# Mutating a nanobody against MraZ

The target is the transcriptional regulator MraZ from Oscillospiraceae, possibly just one domain of it.

Target sequence: MLMGQYEHSIDPKNRINFPAKFREQLGESFILTVGLDECVAVYSAEEWDKLEQKINQLPMSRGRSIKRYFFSNAVTVEPDKQGRILLPTHLREYAHLEKDVIVTGASDHAEIWDVTRWQNYIGHLTSESVAEELDSLEF

Starting nanobody (VHH): EVQLVESGGGLVQPGGSLRLSCVGSGRTSSIDMMGWYRQAPGQEPEFLARITRGGPTEYADSVKGRFTISRDLAKSTVYLQMDYLKPEDTAVYYCNAFFMRDVSEAWGQGTQVTVSS

This is the structural model for those sequences.
Amino acid sequence: MLMGQYEHSIDPKNRINFPAKFREQLGESFILTVGLDECVAVYSAEEWDKLEQKINQLPMSRGRSIKRYFFSNAVTVEPDKQGRILLPTHLREYAHLEKDVIVTGASDHAEIWDVTRWQNYIGHLTSESVAEELDSLEF
Amino acid sequence: EVQLVESGGGLVQPGGSLRLSCVGSGRTSSIDMMGWYRQAPGQEPEFLARITRGGPTEYADSVKGRFTISRDLAKSTVYLQMDYLKPEDTAVYYCNAFFMRDVSEAWGQGTQVTVSS
């Protein structure tokens, strides 16, 4: 189970030192693709295979665009000896990754966010959660 | 379960515009992506546009620059603005919701768009 947050910086060769605790759980190679938010999604080979199998069960005419979204943007990466991974240009552009990033766990996958976008995302979640609780605290 | 209802279809002349709406009801907070597809008679459904929960959008090349997907989260509504319509845009247009957790979909009943003189 992938949990926690880790701050890292992108180096001049477009690599980040990926968290060792996540590398232990994701394995020796793992998959980067587009996230549901403006972030990079990170899957183990096992979780990626499960996702692919489920998507392939969709009717081809309806499943094609979902597969294109996730699979055509996907790359397999292997950390180097220092535990760094290359962030492909198309994924850095999708997620607006410039310098400082957050690598966060999302249970069955991890996500790589631009720090500023992550902070804005968390701020909106906190405001929405408080608003929802106030609306539900009728008692 | 989620129910989707499309509206805004109709007859329009070439070069005209239409705005389709898709109102979601039920457990709409579980929706991870919303999108639009169309199907002409005898054709496979064609992906047009999608918007993910976080806001990113994607468009098919055939409609990029002419169609715009947007949403109103307060109304649980997704829109497809269609400009510069052509006869080849004639089809039934479907709203789609995708659920990542179980890799499943919900579909609307469709709304007819006819582009003709």
């Amino acid at each position: 189970m992938l949990m926690g947050q880790y701050e890292h910086s992108i180096d001049p060769k477009n690599r980040i030192n990926f968290p060792a605790k996540f590398r232990e759980q994701l394995g020796e190679s793992f998959i980067l693709t587009v996230g549901l938010d403006e972030c990079v999604a990170v899957y183990s080979a096992e979780e990626w295979d499960k996702l692919e199998q489920k998507i392939n069960q969709l009717p081809m005419s309806r499943g094609r665009s979902i597969k294109r979204y996730f699979f055509s943007n996907a790359v397999t990466v292997e950390p180097d000896k220092q535990g760094r991974i290359l962030l492909p240009t198309h994924l850095r552009e999708y997620a607006h990754l410039e310098k400082d990033v957050i690598v966060t766990g999302a249970s069955d996958h991890a996500e790589i966010w631009d720090v500023t976008r992550w902070q804005n995302y968390i701020g909106h979640l906190t405001s929405e959660s408080v608003a929802e609780e106030l609306d539900s605290l009728e008692f | 379960e989620v129910q989707l209802v499309e509206s805004g279809g109709g007859l329009v002349q070439p070069g005209g515009s239409l705005r389709l709406s898709c109102v979601g009801s039920g457990r709409t907070s579980s929706i991870d992506m919303m999108g639009w597809y169309r199907q002409a008679p005898g054709q496979e459904p064609e992906f047009l546009a999608r918007i993910t929960r976080g806001g990113p959008t994607e468009y098919a090349d055939s409609v990029k620059g002419r169609f715009t997907i947007s949403r109103d989260l307060a109304k649980s509504t997704v829109y497809l603005q269609m400009d510069y319509l052509k006869p080849e845009d004639t089809a039934v247009y479907y709203c789609n919701a995708f659920f990542m957790r179980d890799v499943s979909e919900a579909w609307g009943q469709g709304t007819q768009v006819t582009v003709s003189s």

The site is mostly helical, with hydrophobic target residues such as L51, I55, L58, I66 and F70 alongside R62, S65, Y69 and a loop spanning L36 to E38. Numbering is sequential along each chain and follows no antibody scheme.

Every structure and outcome here is computed, and nothing comes from a binding measurement. Each trial mutates the best binder so far, the incumbent, and is compared with it.

## Trial 1: T to V at position 52, E to D at position 58

Predicted affinity increases, and both mutations are kept. In CDR2, V52 gives up threonine's hydrogen bond to the target's L36 backbone but still rests against L36 and Y69, which may suit a nonpolar side chain. Binder E58 only grazes target R68 and Y69, and D58 has no lasting contact. Either mutation could be responsible.

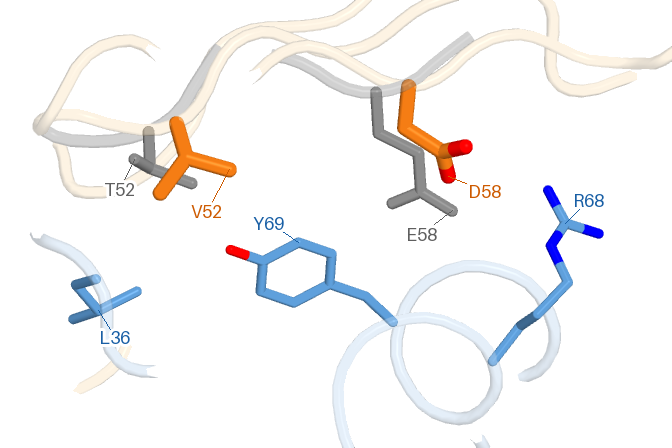
T to V at position 52 and E to D at position 58 near target L36, R68 and Y69, with old side chains gray, new ones orange and target residues blue. Each close-up shows one of several predicted models, with close polar atoms joined by dashes; the text follows the consensus of the predictions, so the two can differ.

## Trial 2: R to S at position 50, V to I at position 103

This pair ranks lower and is dropped. In the incumbent, CDR2's R50 hydrogen-bonds to the target's S65 backbone, and CDR3's V103 lies against target K54, I55 and L58. Serine may be too short or isoleucine may fit poorly, but the variant has no reliable pose to check.

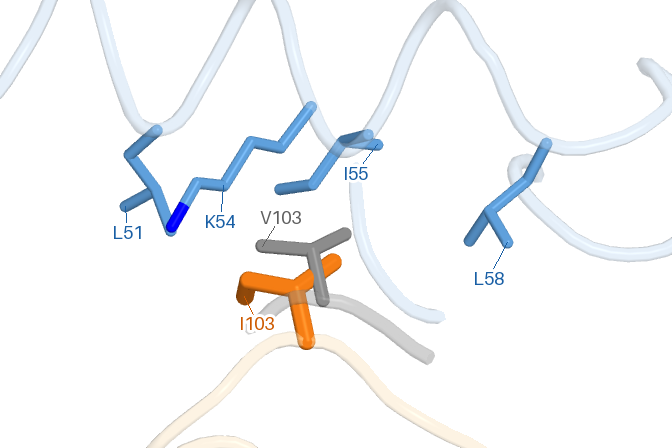
V to I at position 103, with target L51, K54, I55 and L58.

## Trial 3: Y to F at position 59, E to F at position 105

The modelled interface improves, giving a new incumbent. CDR3's F105 loses glutamate's salt bridge to target R62, keeps the packing against L58 and R62, and reaches I66. Covering that hydrophobic patch is a plausible explanation. Binder position 59 stays off the target, though an indirect contribution is possible.

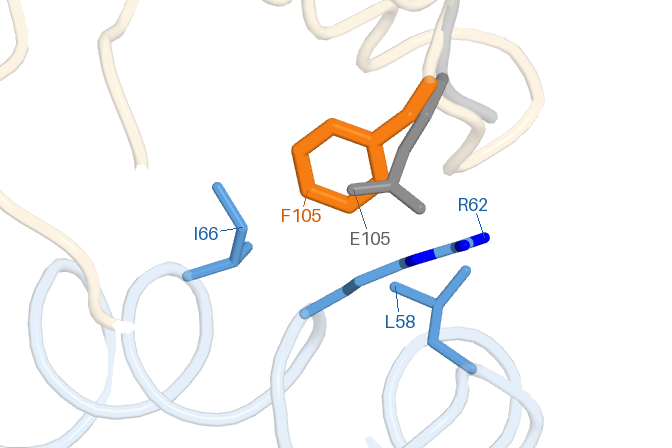
E to F at position 105, with target L58, R62 and I66.

## Trial 4: V to F at position 52, V to F at position 103

Predicted affinity decreases sharply, so both valines stay. Binder V52 fits against target L36 and Y69, and binder V103 against target K54, I55 and L58. A ring could overcrowd either spot, although the variant cannot be placed with confidence.

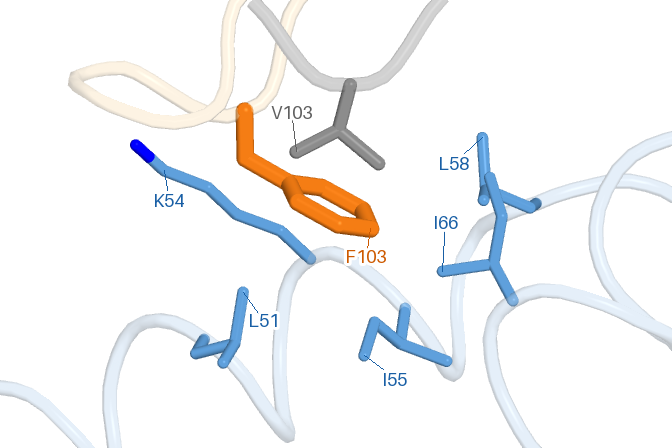
V to F at position 103, with target L51, K54, I55, L58 and I66.

## Trial 5: R to K at position 50, F to Y at position 105

The variant scores far below the incumbent. Binder K50 retains arginine's contacts with target S65 and Y69. Binder Y105 still touches target L58 and hydrogen-bonds to the R62 backbone, but no longer packs against R62 or I66. That loss may matter, and new salt bridges elsewhere do not rescue the design.

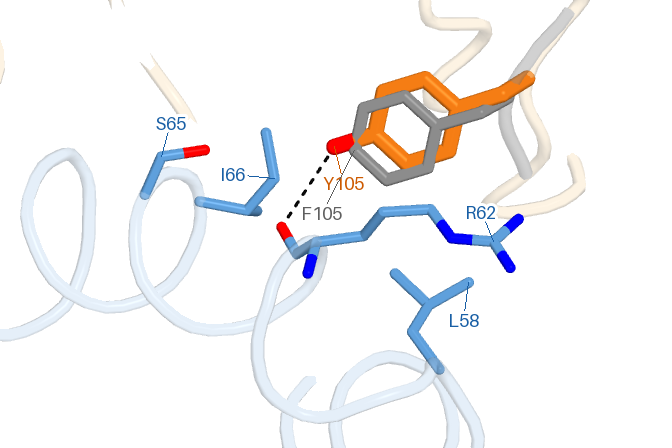
F to Y at position 105, with target L58, R62, S65 and I66.

## Trial 6: V to T at position 52, F to E at position 105

With these two reversions, predicted affinity is lower. The hydrogen bond to the target's L36 backbone and the salt bridge to its R62 return, while binder position 105 lets go of target L58 and I66. Nonpolar coverage seems to be worth more than those polar links.

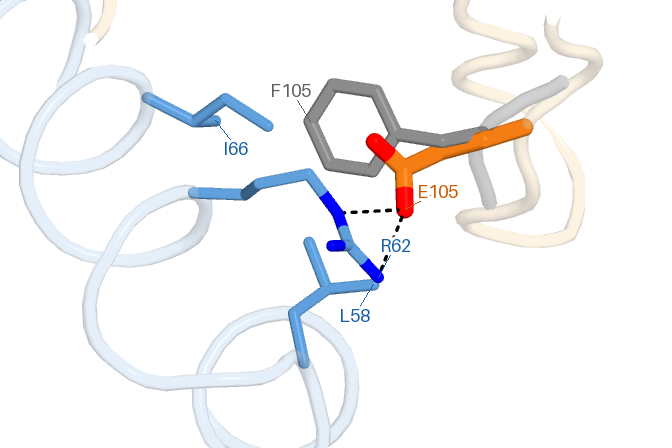
F to E at position 105, with target L58, R62 and I66.

## Trial 7: V to Q at position 52, F to Y at position 105

The modelled interface deteriorates. Binder Q52 hydrogen-bonds to target Y69 and the D37 backbone, while binder Y105 keeps phenylalanine's packing and bonds to the target's R62 backbone. However, binder M33 loses target F70, and binder R50 loses its contacts with the target's S65 backbone and Y69. The new bonds may come at their neighbours' expense.

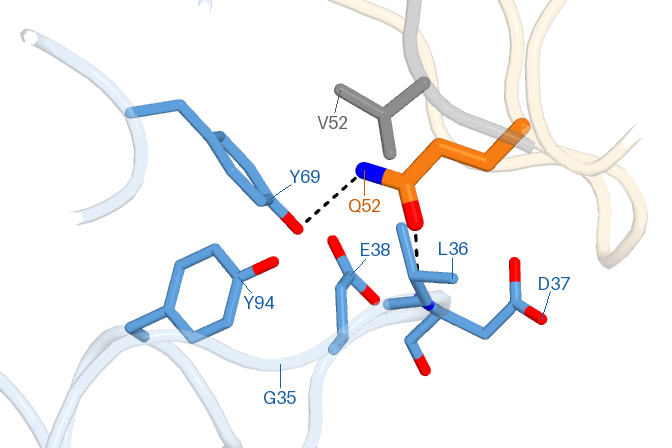
V to Q at position 52, with target L36, D37, E38 and Y69.

## Trial 8: D to M at position 32, V to D at position 52

This design ranks far lower and has no dependable pose. In the incumbent, CDR1's D32 touches target L36, as does binder V52. Putting a charge against the target's L36 and Y69 is probably costly, but the methionine's effect cannot be separated out.

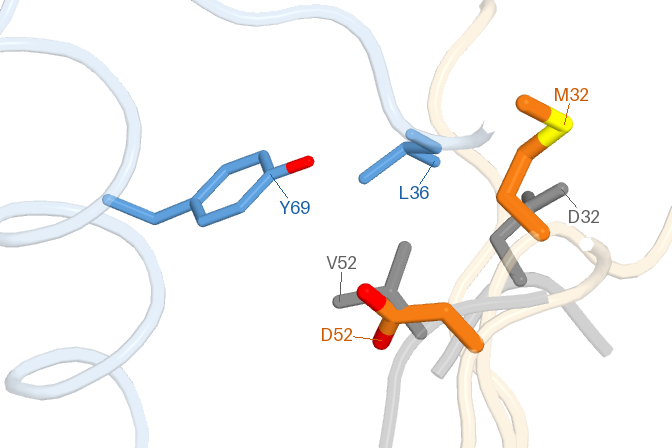
D to M at position 32 and V to D at position 52, with target L36 and Y69.

## Trial 9: M to L at position 33, P to Y at position 56

Predicted affinity decreases. CDR1's M33 lies against target Y69 and F70, whereas branched leucine only brushes L36 and I66, perhaps lacking the reach. In CDR2, Y56 keeps proline's contact with target Y94 but trades E38 for Y69.

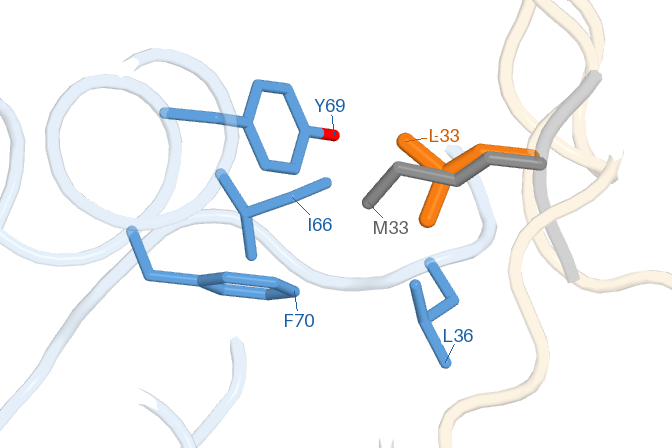
M to L at position 33, with target L36, I66, Y69 and F70.

## Trial 10: R to M at position 50, V to Y at position 103

The variant scores about level with the incumbent, which stays. Binder M50 packs against target S65 and Y69 without arginine's hydrogen bond. Binder Y103 keeps target K54 and gains L51, but leaves I55 and L58. New salt bridges to target D37 and R68 may offset the losses.

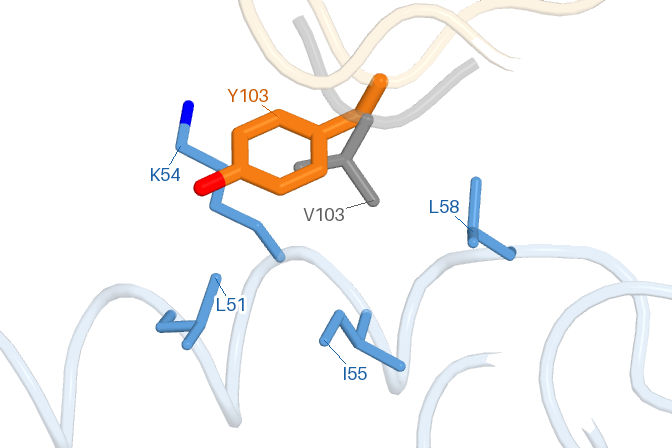
V to Y at position 103, with target L51, K54, I55 and L58.

## Trial 11: R to F at position 53, P to L at position 56

Predicted affinity is much lower. In the incumbent's CDR2, R53 only skims target L36, while P56 meets target E38 and Y94. The variant's placement is uncertain, and these contacts do not explain so large a drop.

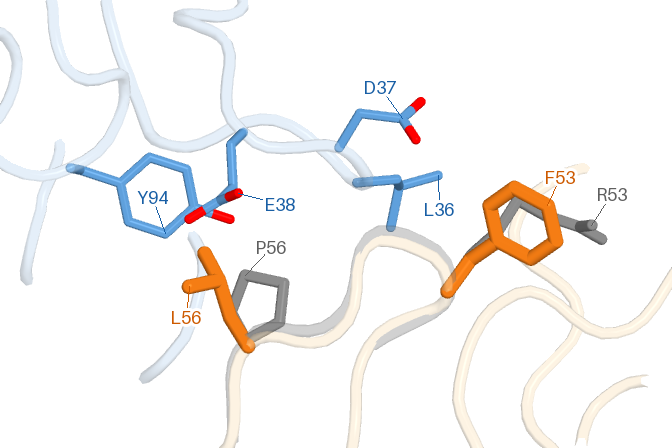
R to F at position 53 and P to L at position 56, overlaid on the earlier design's pose, with target L36, D37, E38 and Y94.

## Trial 12: R to Y at position 50, F to M at position 98

The pair scores far below the incumbent, with no trustworthy pose. Tyrosine may be unable to reproduce binder R50's bond to the target's S65 backbone, and methionine may cover target I66 less well than the ring of CDR3's F98.

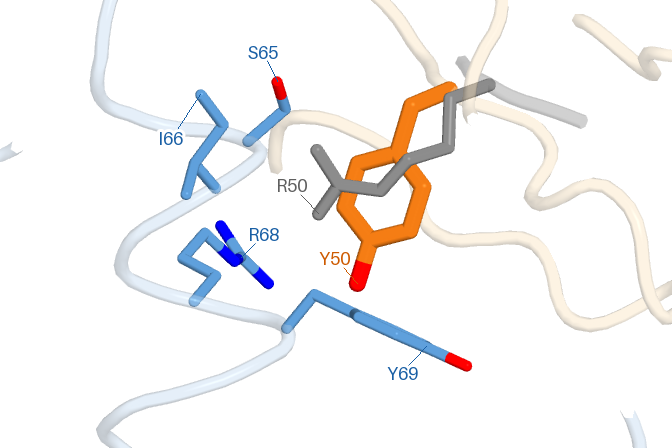
R to Y at position 50, with target S65, I66, R68 and Y69.

## Trial 13: R to P at position 50, P to E at position 56

Predicted affinity decreases steeply, and no convincing pose emerges. Proline removes the arginine that meets target S65 and Y69 and could distort the binder's strand. Glutamate would put a negative charge near target E38. Either could be harmful.

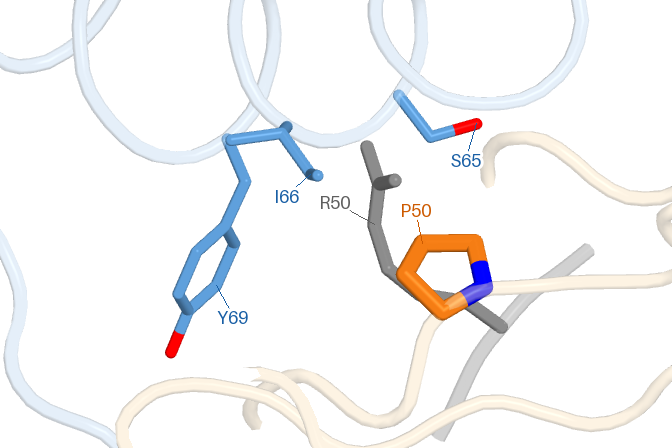
R to P at position 50, with target S65, I66 and Y69.

## Trial 14: V to L at position 103, F to E at position 105

This variant ranks far lower and cannot be positioned reliably. It removes the ring covering target L58, R62 and I66, and lengthens the side chain facing K54, I55 and L58. Disturbing both parts of CDR3's hydrophobic contact is a possible cause.

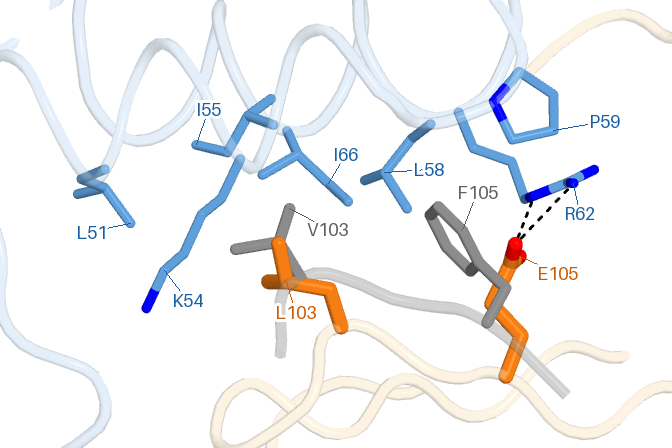
V to L at position 103 and F to E at position 105, with target K54, I55, L58, R62 and I66.

## Trial 15: P to V at position 56, T to L at position 57

Predicted affinity is higher, and both mutations join the incumbent. Local contacts do not explain it: binder V56 meets target E38 and Y94 as proline does, and position 57 makes no steady contact before or after.

Elsewhere, binder T28 and L73 reach L137 and F139, respectively, in the target's tail, and binder D58 forms a salt bridge with target R68. Binder R50 loses its links to the target's S65 backbone and Y69. The altered CDR2 may let the complex settle differently.

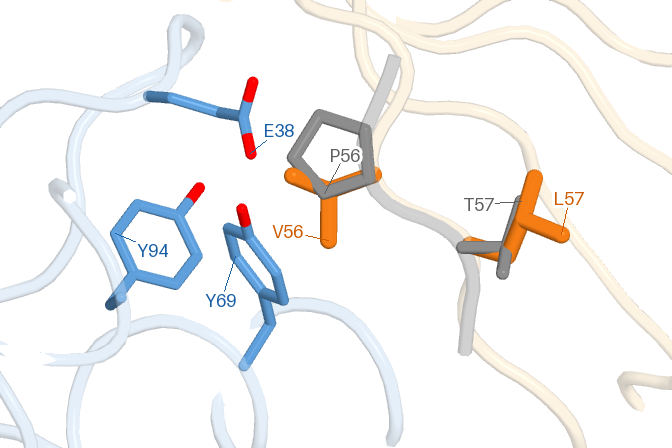
P to V at position 56 and T to L at position 57, with target E38, Y69 and Y94.

## Trial 16: M to N at position 100, F to L at position 105

The modelled interface deteriorates greatly. CDR3's M100 spans target L36, L51 and F70, but the shorter, polar asparagine reaches only L36. Binder L105 holds target L58 and R62 and loses I66. Both mutations reduce hydrophobic packing, which probably accounts for the drop.

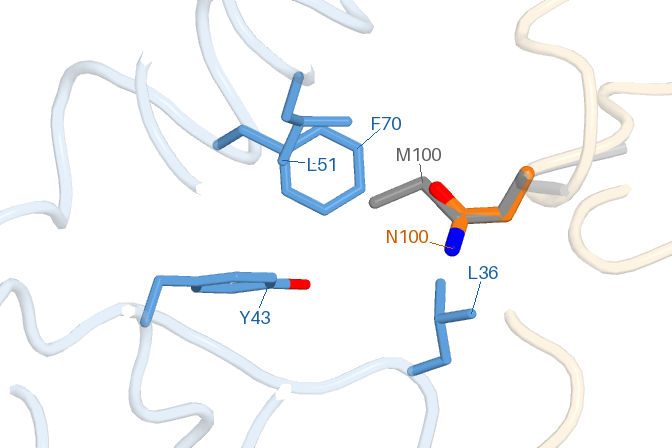
M to N at position 100, with target L36, Y43, L51 and F70.

## Trial 17: I to L at position 51, V to Y at position 103

The design scores far below the incumbent. CDR2's I51 touches target F139, and leucine loses that contact. Binder Y103 keeps target K54 and I55 but swaps L58 for L51, while binder M100 and F105 lose target L51 and L58, respectively. Tyrosine is tolerated in trial 10, which casts suspicion on position 51, though the background and partner mutation differ.

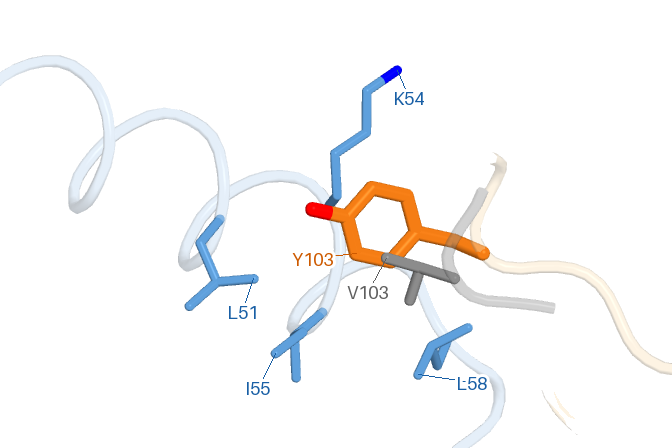
V to Y at position 103, with target L51, K54, I55 and L58.

## Trial 18: T to F at position 28, M to W at position 100

Predicted affinity is essentially unchanged, so the incumbent stays. Binder W100 keeps methionine's contacts, adds target I55 and hydrogen-bonds to target Y43. In CDR1, T28 touches target L137 and bonds to the E38-distant tail at the E138 backbone, whereas F28 only grazes target E138. A gain and a loss may cancel.

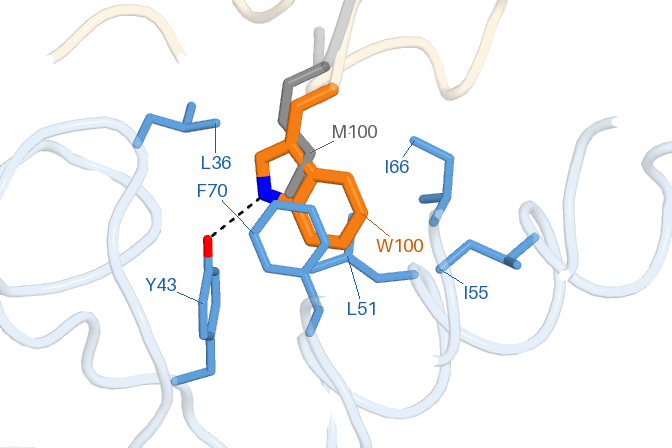
M to W at position 100, with target L36, Y43, L51, I55 and F70.

## The final design and what MraZ wants

The best design comes from trial 15 and carries V52, V56, L57, D58, F59 and F105. It ranks far higher than the start, with moderate confidence in its predicted interface.

Final sequence: EVQLVESGGGLVQPGGSLRLSCVGSGRTSSIDMMGWYRQAPGQEPEFLARIVRGGVLDFADSVKGRFTISRDLAKSTVYLQMDYLKPEDTAVYYCNAFFMRDVSFAWGQGTQVTVSS

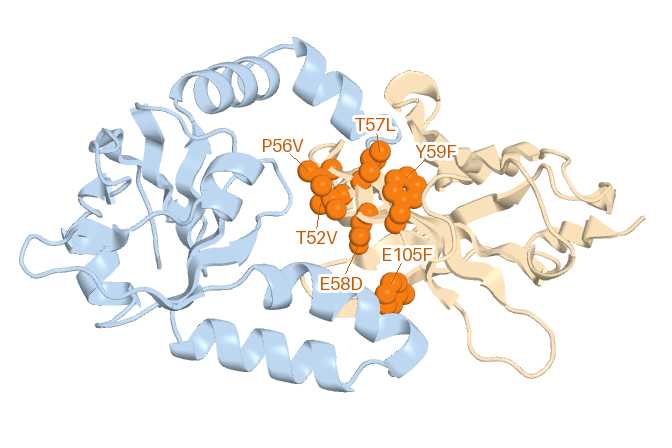
The final complex, with the target pale blue, the binder pale orange and side chains that differ from the start as orange spheres.

The predictions favor a hydrophobic CDR3 across the target's helices. Binder F98 covers target I66, F105 covers target L58, R62 and I66, and V103 fits against target K54, I55 and L58. Position 100 appears to need a long, largely nonpolar side chain, with methionine retained and tryptophan tolerated in one pairing.

In the other loops, they favor binder M33 against target Y69 and F70, and compact V52 against target L36 and Y69, with G54 bonding to the target's L36 backbone. Binder V56 and L57 are favored as a pair, and T28 and I51 help hold the target's tail. Polar support comes from binder Y37 and R50 at target S65, and binder D58 at target R68.

The predictions disfavor designs with polar, charged or bulky residues at binder position 52, a short polar residue at 100, serine, lysine, tyrosine or proline at 50, or glutamate, tyrosine or leucine at 105. Because the mutations come in pairs, each preference is an inference. Overall, the models favor well-fitted nonpolar packing over extra hydrogen bonds or salt bridges gained at its expense.